How can a small helical protein grip a surface where aromatic and aliphatic side chains lie among charges of both signs? It has to cover the greasy patches while compensating the polar groups that it takes away from water. That is the problem at this site, formed by loops and short helical stretches of the WxcM-like C-terminal protein from Algoriphagus.

Target sequence: MATTELNNKRLEYHAPWQIEIPGHANESGSVHFWENFQLFPNGVLRCFWISGVKEGESRGNHAHWQESQVIVSIAGKLEIKVIGLDGNTTVFILERPGVGLYIPPLNWIEIHFSADAVLLGLGDRAFSEADYIRDKNYFGSLQ

Starting minibinder, 82 residues: GLSKEEAGKLANFVQFSLVEIEQKNGGDPAKAKEIQKIGKEARRLLKAGNEAAFDRLVDENLPPELREELAEFKKEVYAARQ

Predicted complex (target, then binder):
Amino acid sequence: MATTELNNKRLEYHAPWQIEIPGHANESGSVHFWENFQLFPNGVLRCFWISGVKEGESRGNHAHWQESQVIVSIAGKLEIKVIGLDGNTTVFILERPGVGLYIPPLNWIEIHFSADAVLLGLGDRAFSEADYIRDKNYFGSLQ
Amino acid sequence: GLSKEEAGKLANFVQFSLVEIEQKNGGDPAKAKEIQKIGKEARRLLKAGNEAAFDRLVDENLPPELREELAEFKKEVYAARQ
């Protein structure tokens, strides 16, 4: 049974950063994999992918209280606008599977997709609606 | 009174505690809305300096274990002022 251990309630804010996703490629294709227990000590507890997003539409539009995520572009291009709890705005471009974005809690994200983009997401917690911050004005009030 | 940073830490502790309770209880979406409302109120009360109302909110919504943890966290937050 999971407990409230790990002092998650004392979480300090950290901004997101780009990471390398291990893998190898040749003329016949590529493979990439996730085995990073430093960032995800309990492994991946949820995995999701998003495709078929019409150009000009966005996804995300939320922050999380406790979940950390890694976002990877497995096809196409992702433009990820992040508004941190510190009020700073940063834009990351992901356009190949060997580069991911590690997004700690309390970072508001808005994601725009190229026409052919497919986003892979990895999360370190099971889905919890209570963990979402979906009101952008409320998120701003936390800053 | 509490500084903005201190109020934020205490409010976050309550919010994170409520999220963890919800996760242990299977992630009920209807309860998620209630939890968000309670967390927002806790933050509002602390920002307003209404610690008595914040304490009552905590007593009504957190189990004894988490109330004890919060009390210890408060001591840590106040001690860090040195």

All structures and outcomes here are computed predictions, untested by experiment. Each candidate edits the binder and is compared with the current lead, initially the starting design.

## Candidate 1

What does Lys40Arg do in helix 2?

Prediction: The modelled interface is essentially unchanged. Arginine keeps lysine's contact with target Tyr138 and adds a salt bridge to target Asp135, without evident benefit. Lysine stays.

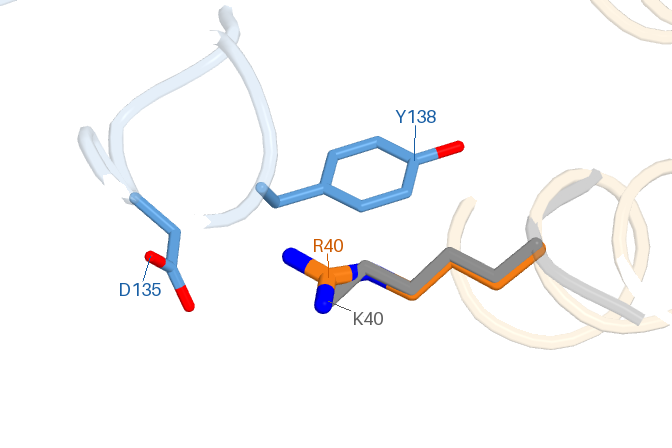
Lys40Arg, with the old side chain gray, the new one orange, and target Asp135 and Tyr138 blue. Dashes in these pictures mark polar contacts in a single prediction; the description keeps to bonds found in a majority of the models.

## Candidate 2

How does Gln23Lys fare in helix 1?

Prediction: It is computed to be unfavorable. Glutamine hydrogen-bonds to target Arg125. Lysine bonds to target Gln66 instead and puts a positive charge near that arginine, which probably repels it.

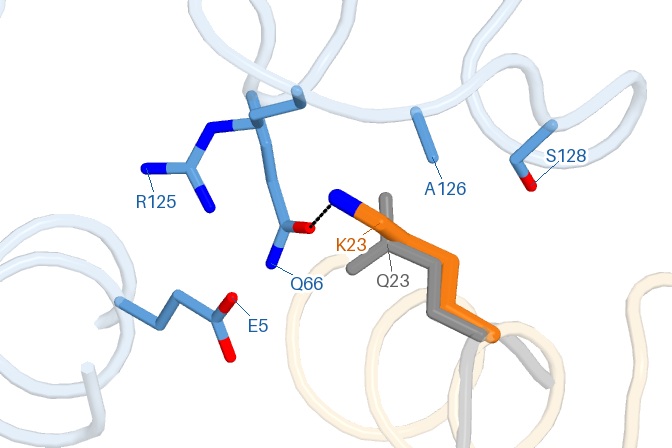
Gln23Lys near target Gln66, Arg125 and Ser128.

## Candidate 3

What follows from Ile35Tyr in helix 2?

Prediction: The modelled interface deteriorates. Either side chain touches target Ala130. Elsewhere, binder Phe16 leaves target Leu11 while other contacts form, so the cause is unclear.

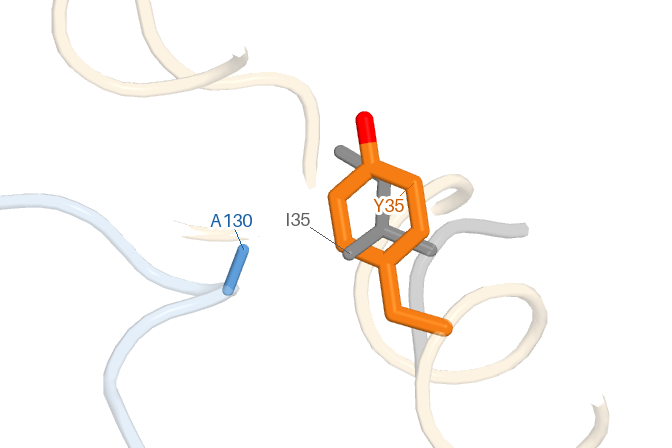
Ile35Tyr beside target Ala130.

## Candidate 4

Does Lys24Ser in helix 1 matter?

Prediction: The edit is predicted to be harmless, but is not kept. Lysine only grazes target Thr3 and serine has no lasting partner, so little seems to be at stake.

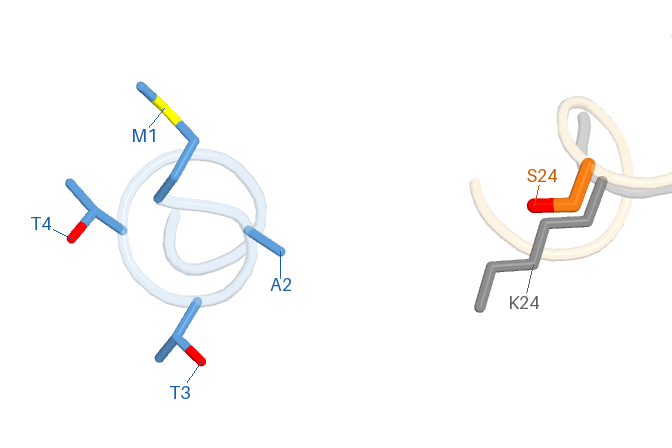
Lys24Ser with target Met1 through Thr4.

## Candidate 5

What happens when Gln15Glu adds a charge to helix 1?

Prediction: The modelled interface improves, and this becomes the current lead. Glutamine simply rests against target Trp65, whereas glutamate touches and hydrogen-bonds to both Trp65 and Tyr138 of the target. A carboxylate accepts bonds well from an indole NH and a phenolic hydroxyl, which likely explains the gain. The binder also shifts, bringing its Asn12 to target Trp65 and the backbone of target Leu142.

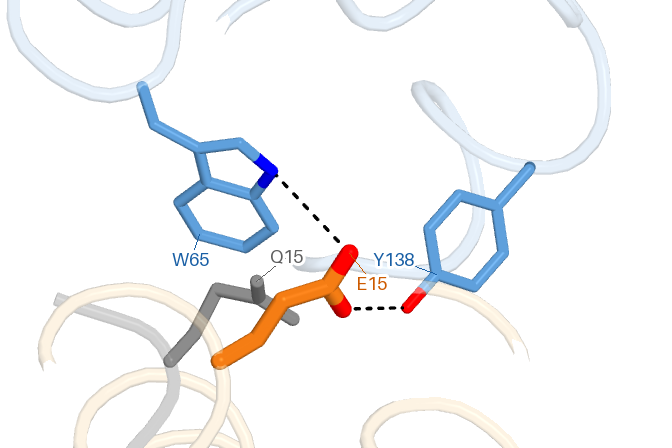
Gln15Glu with target Trp65 and Tyr138.

## Candidate 6

What does one extra carbon, Val19Leu, do in helix 1?

Prediction: It is predicted to be very harmful. Valine nestles among target Trp65, Gln66, Ala130 and Asp131. With leucine the binder cannot be placed reliably, perhaps because the longer side chain does not fit.

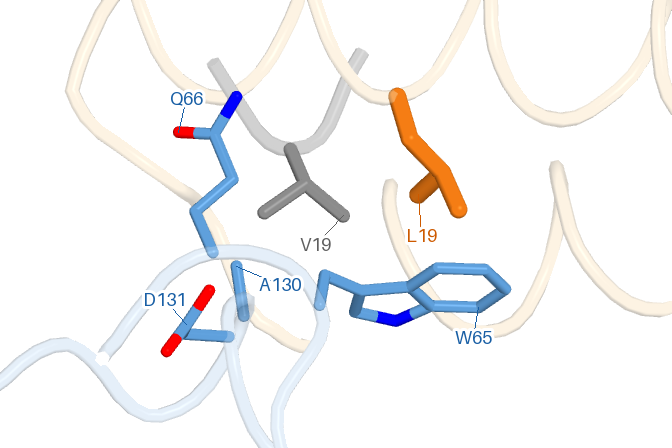
Val19Leu amid target Trp65, Gln66, Ala130 and Asp131.

## Candidate 7

How does the loop after helix 1 take Gly27Phe?

Prediction: The edit is computed to be unfavorable. Glycine skims target Ser128 and Glu129. The new ring reaches target Phe127, but binder Gln36 loses target Tyr138. The loop may need glycine's backbone freedom.

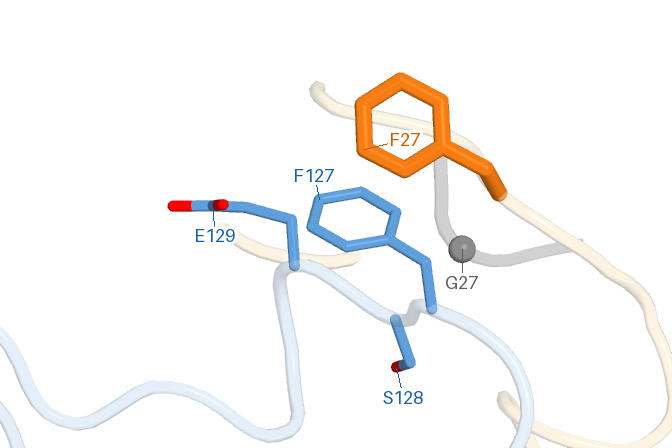
Gly27Phe near target Phe127, Ser128 and Glu129.

## Candidate 8

What does Gln23Lys do with binder Glu15 in place?

Prediction: Again the modelled interface deteriorates. The hydrogen bond to target Arg125 gives way to a likely repulsion, and the backbone of binder Phe16 loses its bond to target Gln66.

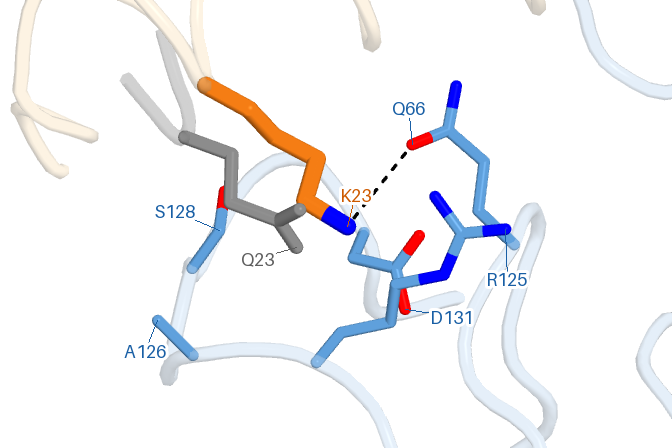
Gln23Lys with target Gln66, Arg125, Ser128 and Asp131.

## Candidate 9

What comes of Glu20His in helix 1?

Prediction: It is computed to be strongly unfavorable, leaving no dependable binding arrangement. Glutamate lies against target Gln66 in the current lead and pairs with target Lys9 and Arg125 in the starting design, so its negative charge may suit this basic neighborhood.

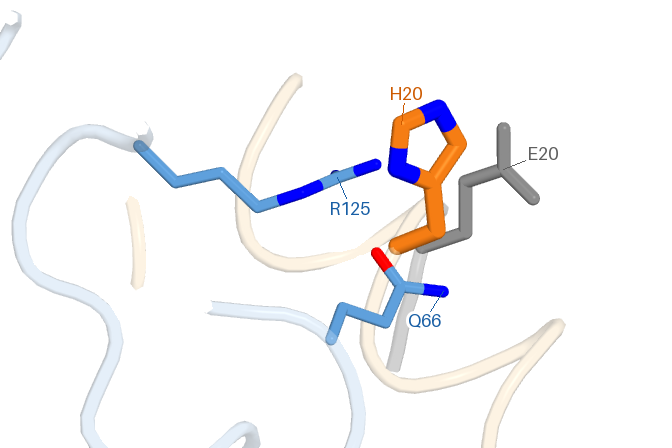
Glu20His overlaid on the earlier design's pose, with target Gln66 and Arg125.

## Candidate 10

How does helix 4 respond to Glu76Phe?

Prediction: The modelled interface deteriorates sharply, and the binder's position becomes uncertain. In the current lead, glutamate merely brushes target Asn8, which does not explain so large a loss.

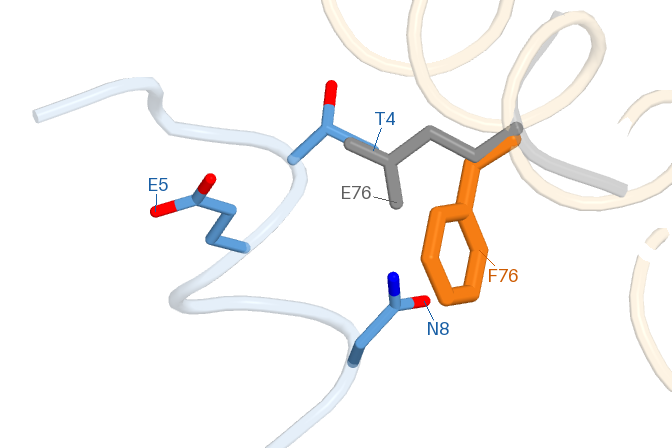
Glu76Phe overlaid on the earlier design's pose, with target Thr4, Glu5 and Asn8.

## Candidate 11

What is the joint effect of Gly1Met/Glu15Gln?

Prediction: The pair is predicted to be harmful. The binder's first residue has no stable target partner in either form. Its Gln15 gives up the hydrogen bonds to target Trp65 and Tyr138, and the binder shifts. Since candidate 5 isolates position 15, this reversal is the likely cause.

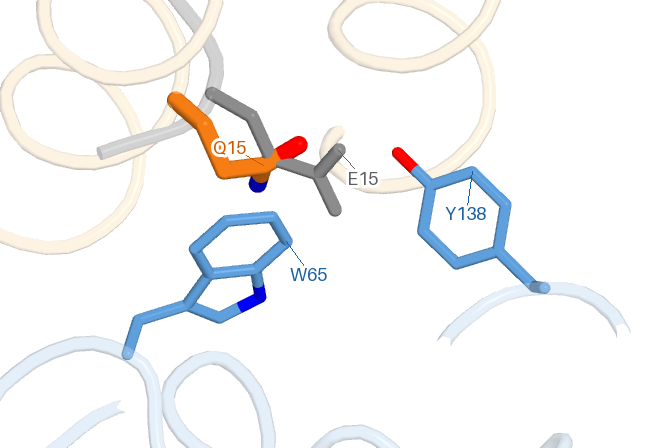
Glu15Gln with target Trp65 and Tyr138.

## Candidate 12

What about Phe16Trp/Leu66Ser, in helices 1 and 4?

Prediction: Together they are computed to be favorable, and both enter the current lead. Tryptophan keeps phenylalanine's contacts with target Arg10, Leu11, Trp65 and Gln66, reaches target Lys9 and adds a hydrogen bond to target Gln66. Binder position 66 stays off the interface. The larger ring is a plausible contributor, but neither edit is tested alone.

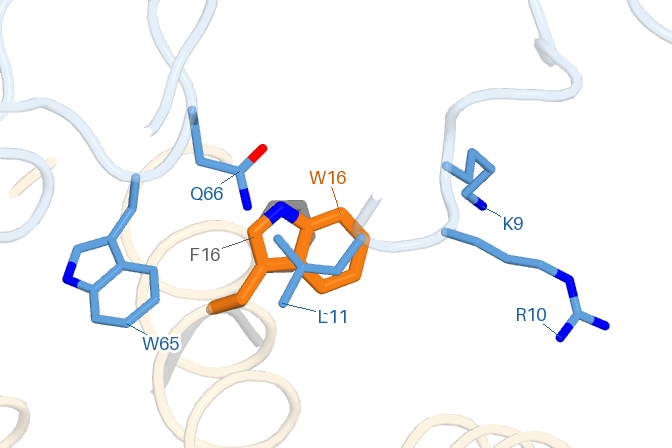
Phe16Trp among target Lys9, Arg10, Leu11, Trp65 and Gln66.

## Candidate 13

How does the nonpolar swap Asn12Val fare in helix 1?

Prediction: It is predicted to be harmful. Valine still touches target Leu142 but cannot replace asparagine's hydrogen bond to that residue's backbone, and it loses contact with target Leu11 and Trp65. Binder Glu15 also loses its bond to target Trp65, suggesting that these polar contacts support each other.

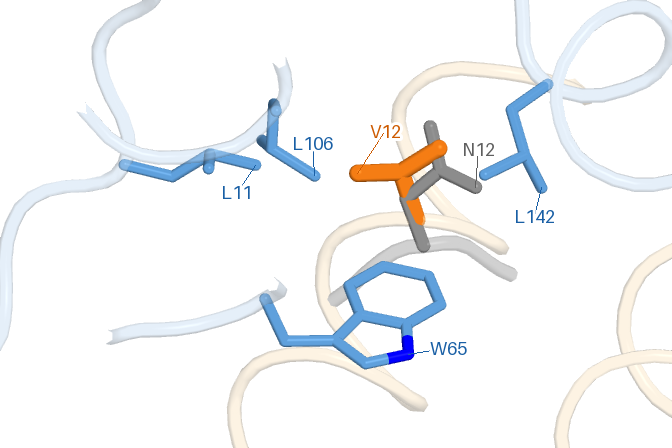
Asn12Val with target Leu11, Trp65, Leu106 and Leu142.

## Candidate 14

What if Glu76Arg reverses a charge in helix 4?

Prediction: The modelled interface holds about level, and glutamate stays. A salt bridge to target Arg10, present in the current lead, becomes a meeting of like charges. New contacts, such as binder Phe13 with target Leu11, may compensate.

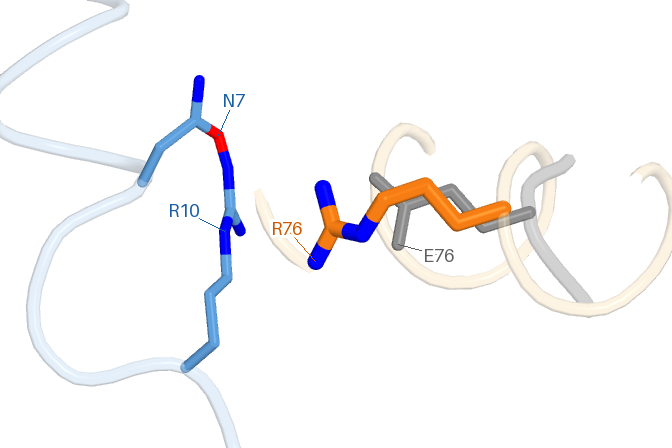
Glu76Arg near target Asn7 and Arg10.

## Candidate 15

How does Val19Leu behave alongside binder Trp16?

Prediction: Once more it is computed to be strongly unfavorable. Leucine retains target Trp65 and Ala130 but loses target Gln66 and Asp131. Hydrogen bonds from binder Glu15 to target Trp65 and from binder Gln23 to target Asp131 also vanish, as though the extra bulk wedges the surfaces apart.

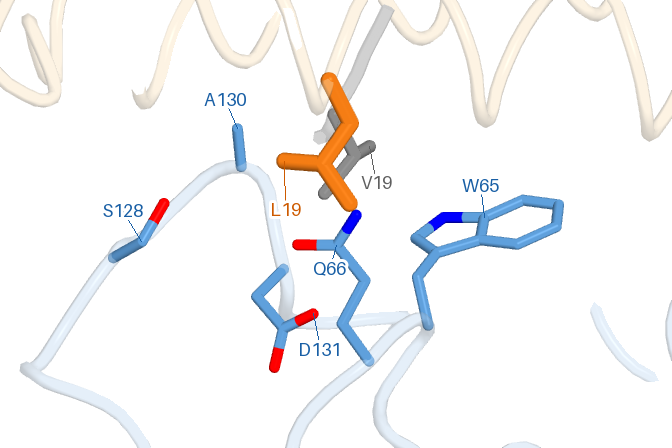
Val19Leu with target Trp65, Gln66, Ser128, Ala130 and Asp131.

## Candidate 16

What does Arg43Asn change in helix 2?

Prediction: The edit is predicted to be harmless, though it is not adopted. Arginine bonds to the backbone of target Ser141 and leans on target Leu142, while asparagine hardly reaches either. Binder Lys47 picks up a bond to that backbone, possibly offsetting the loss.

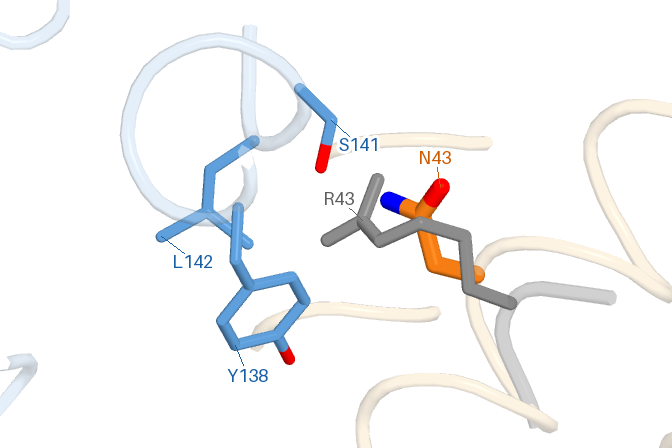
Arg43Asn near target Tyr138, Ser141 and Leu142.

## Candidate 17

Where does Gln36Asp, also in helix 2, take the design?

Prediction: The modelled interface deteriorates severely, with no trustworthy placement of the binder. Glutamine has no persistent target partner in the current lead, so lost contacts do not explain this. One possibility is repulsion from acidic target residues nearby.

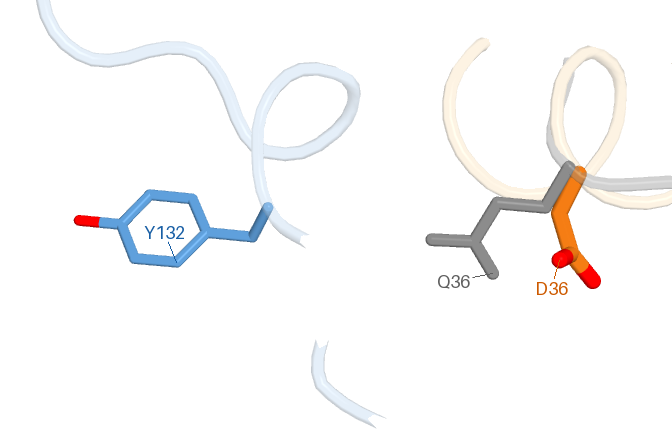
Gln36Asp overlaid on the earlier design's pose, with target Tyr132.

## Candidate 18

What results from Phe73Gln in helix 4?

Prediction: It is predicted to be helpful and joins the current lead. Phenylalanine scarcely meets target Arg10, whereas glutamine settles against it, and binder Glu69 gains a salt bridge to the same arginine. A flexible polar side chain may accommodate that charge better, even though the binder's own Lys9 now lies near it too.

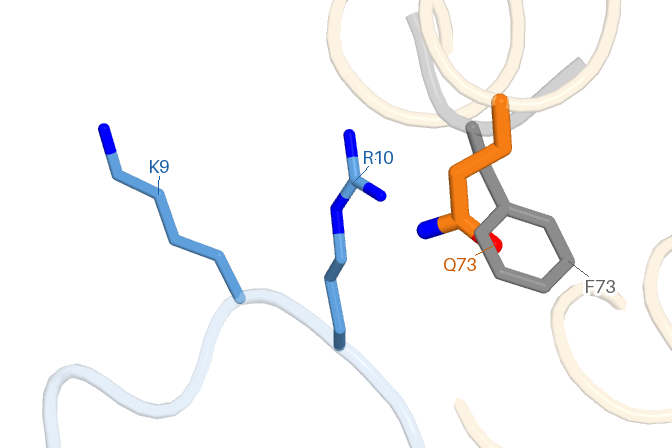
Phe73Gln beside target Lys9 and Arg10.

## What this target wants

The best design overall is candidate 18, carrying Gln15Glu/Phe16Trp/Leu66Ser/Phe73Gln. Its interface is predicted with confidence and is computed to be far better than the starting one.

Final sequence: GLSKEEAGKLANFVEWSLVEIEQKNGGDPAKAKEIQKIGKEARRLLKAGNEAAFDRLVDENLPPESREELAEQKKEVYAARQ

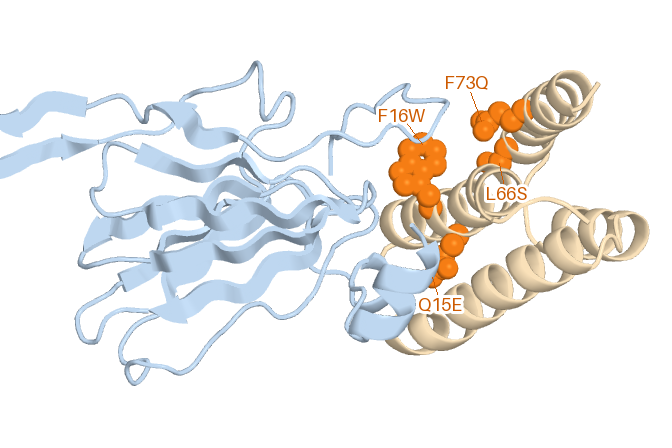
The final complex, with the target pale blue, the binder pale orange and the side chains that differ from the start as orange spheres.

The predictions favor a binder whose first helix covers target Trp65 and Gln66 with closely fitted side chains and well-placed hydrogen bonds. On the binder, this means a carboxylate at 15 for target Trp65 and Tyr138, a compact valine at 19, and a large aromatic at 16, where tryptophan is supported only together with Ser66. Around them, binder Asn12 bonds to the target backbone, while binder Glu20 and Gln23 engage target Arg125. In helix 4, the models prefer glutamine at 73 against target Arg10, flanked by glutamates.

The binder edits computed to be most damaging are leucine at 19, histidine at 20, aspartate at 36 and phenylalanine at 76, although arginine is tolerated at 76. The predictions also disfavor valine at 12, lysine at 23, and the aromatic replacements at 27 and 35. Positions 24, 40 and 43 appear indifferent to the edits tried, even when a new salt bridge forms.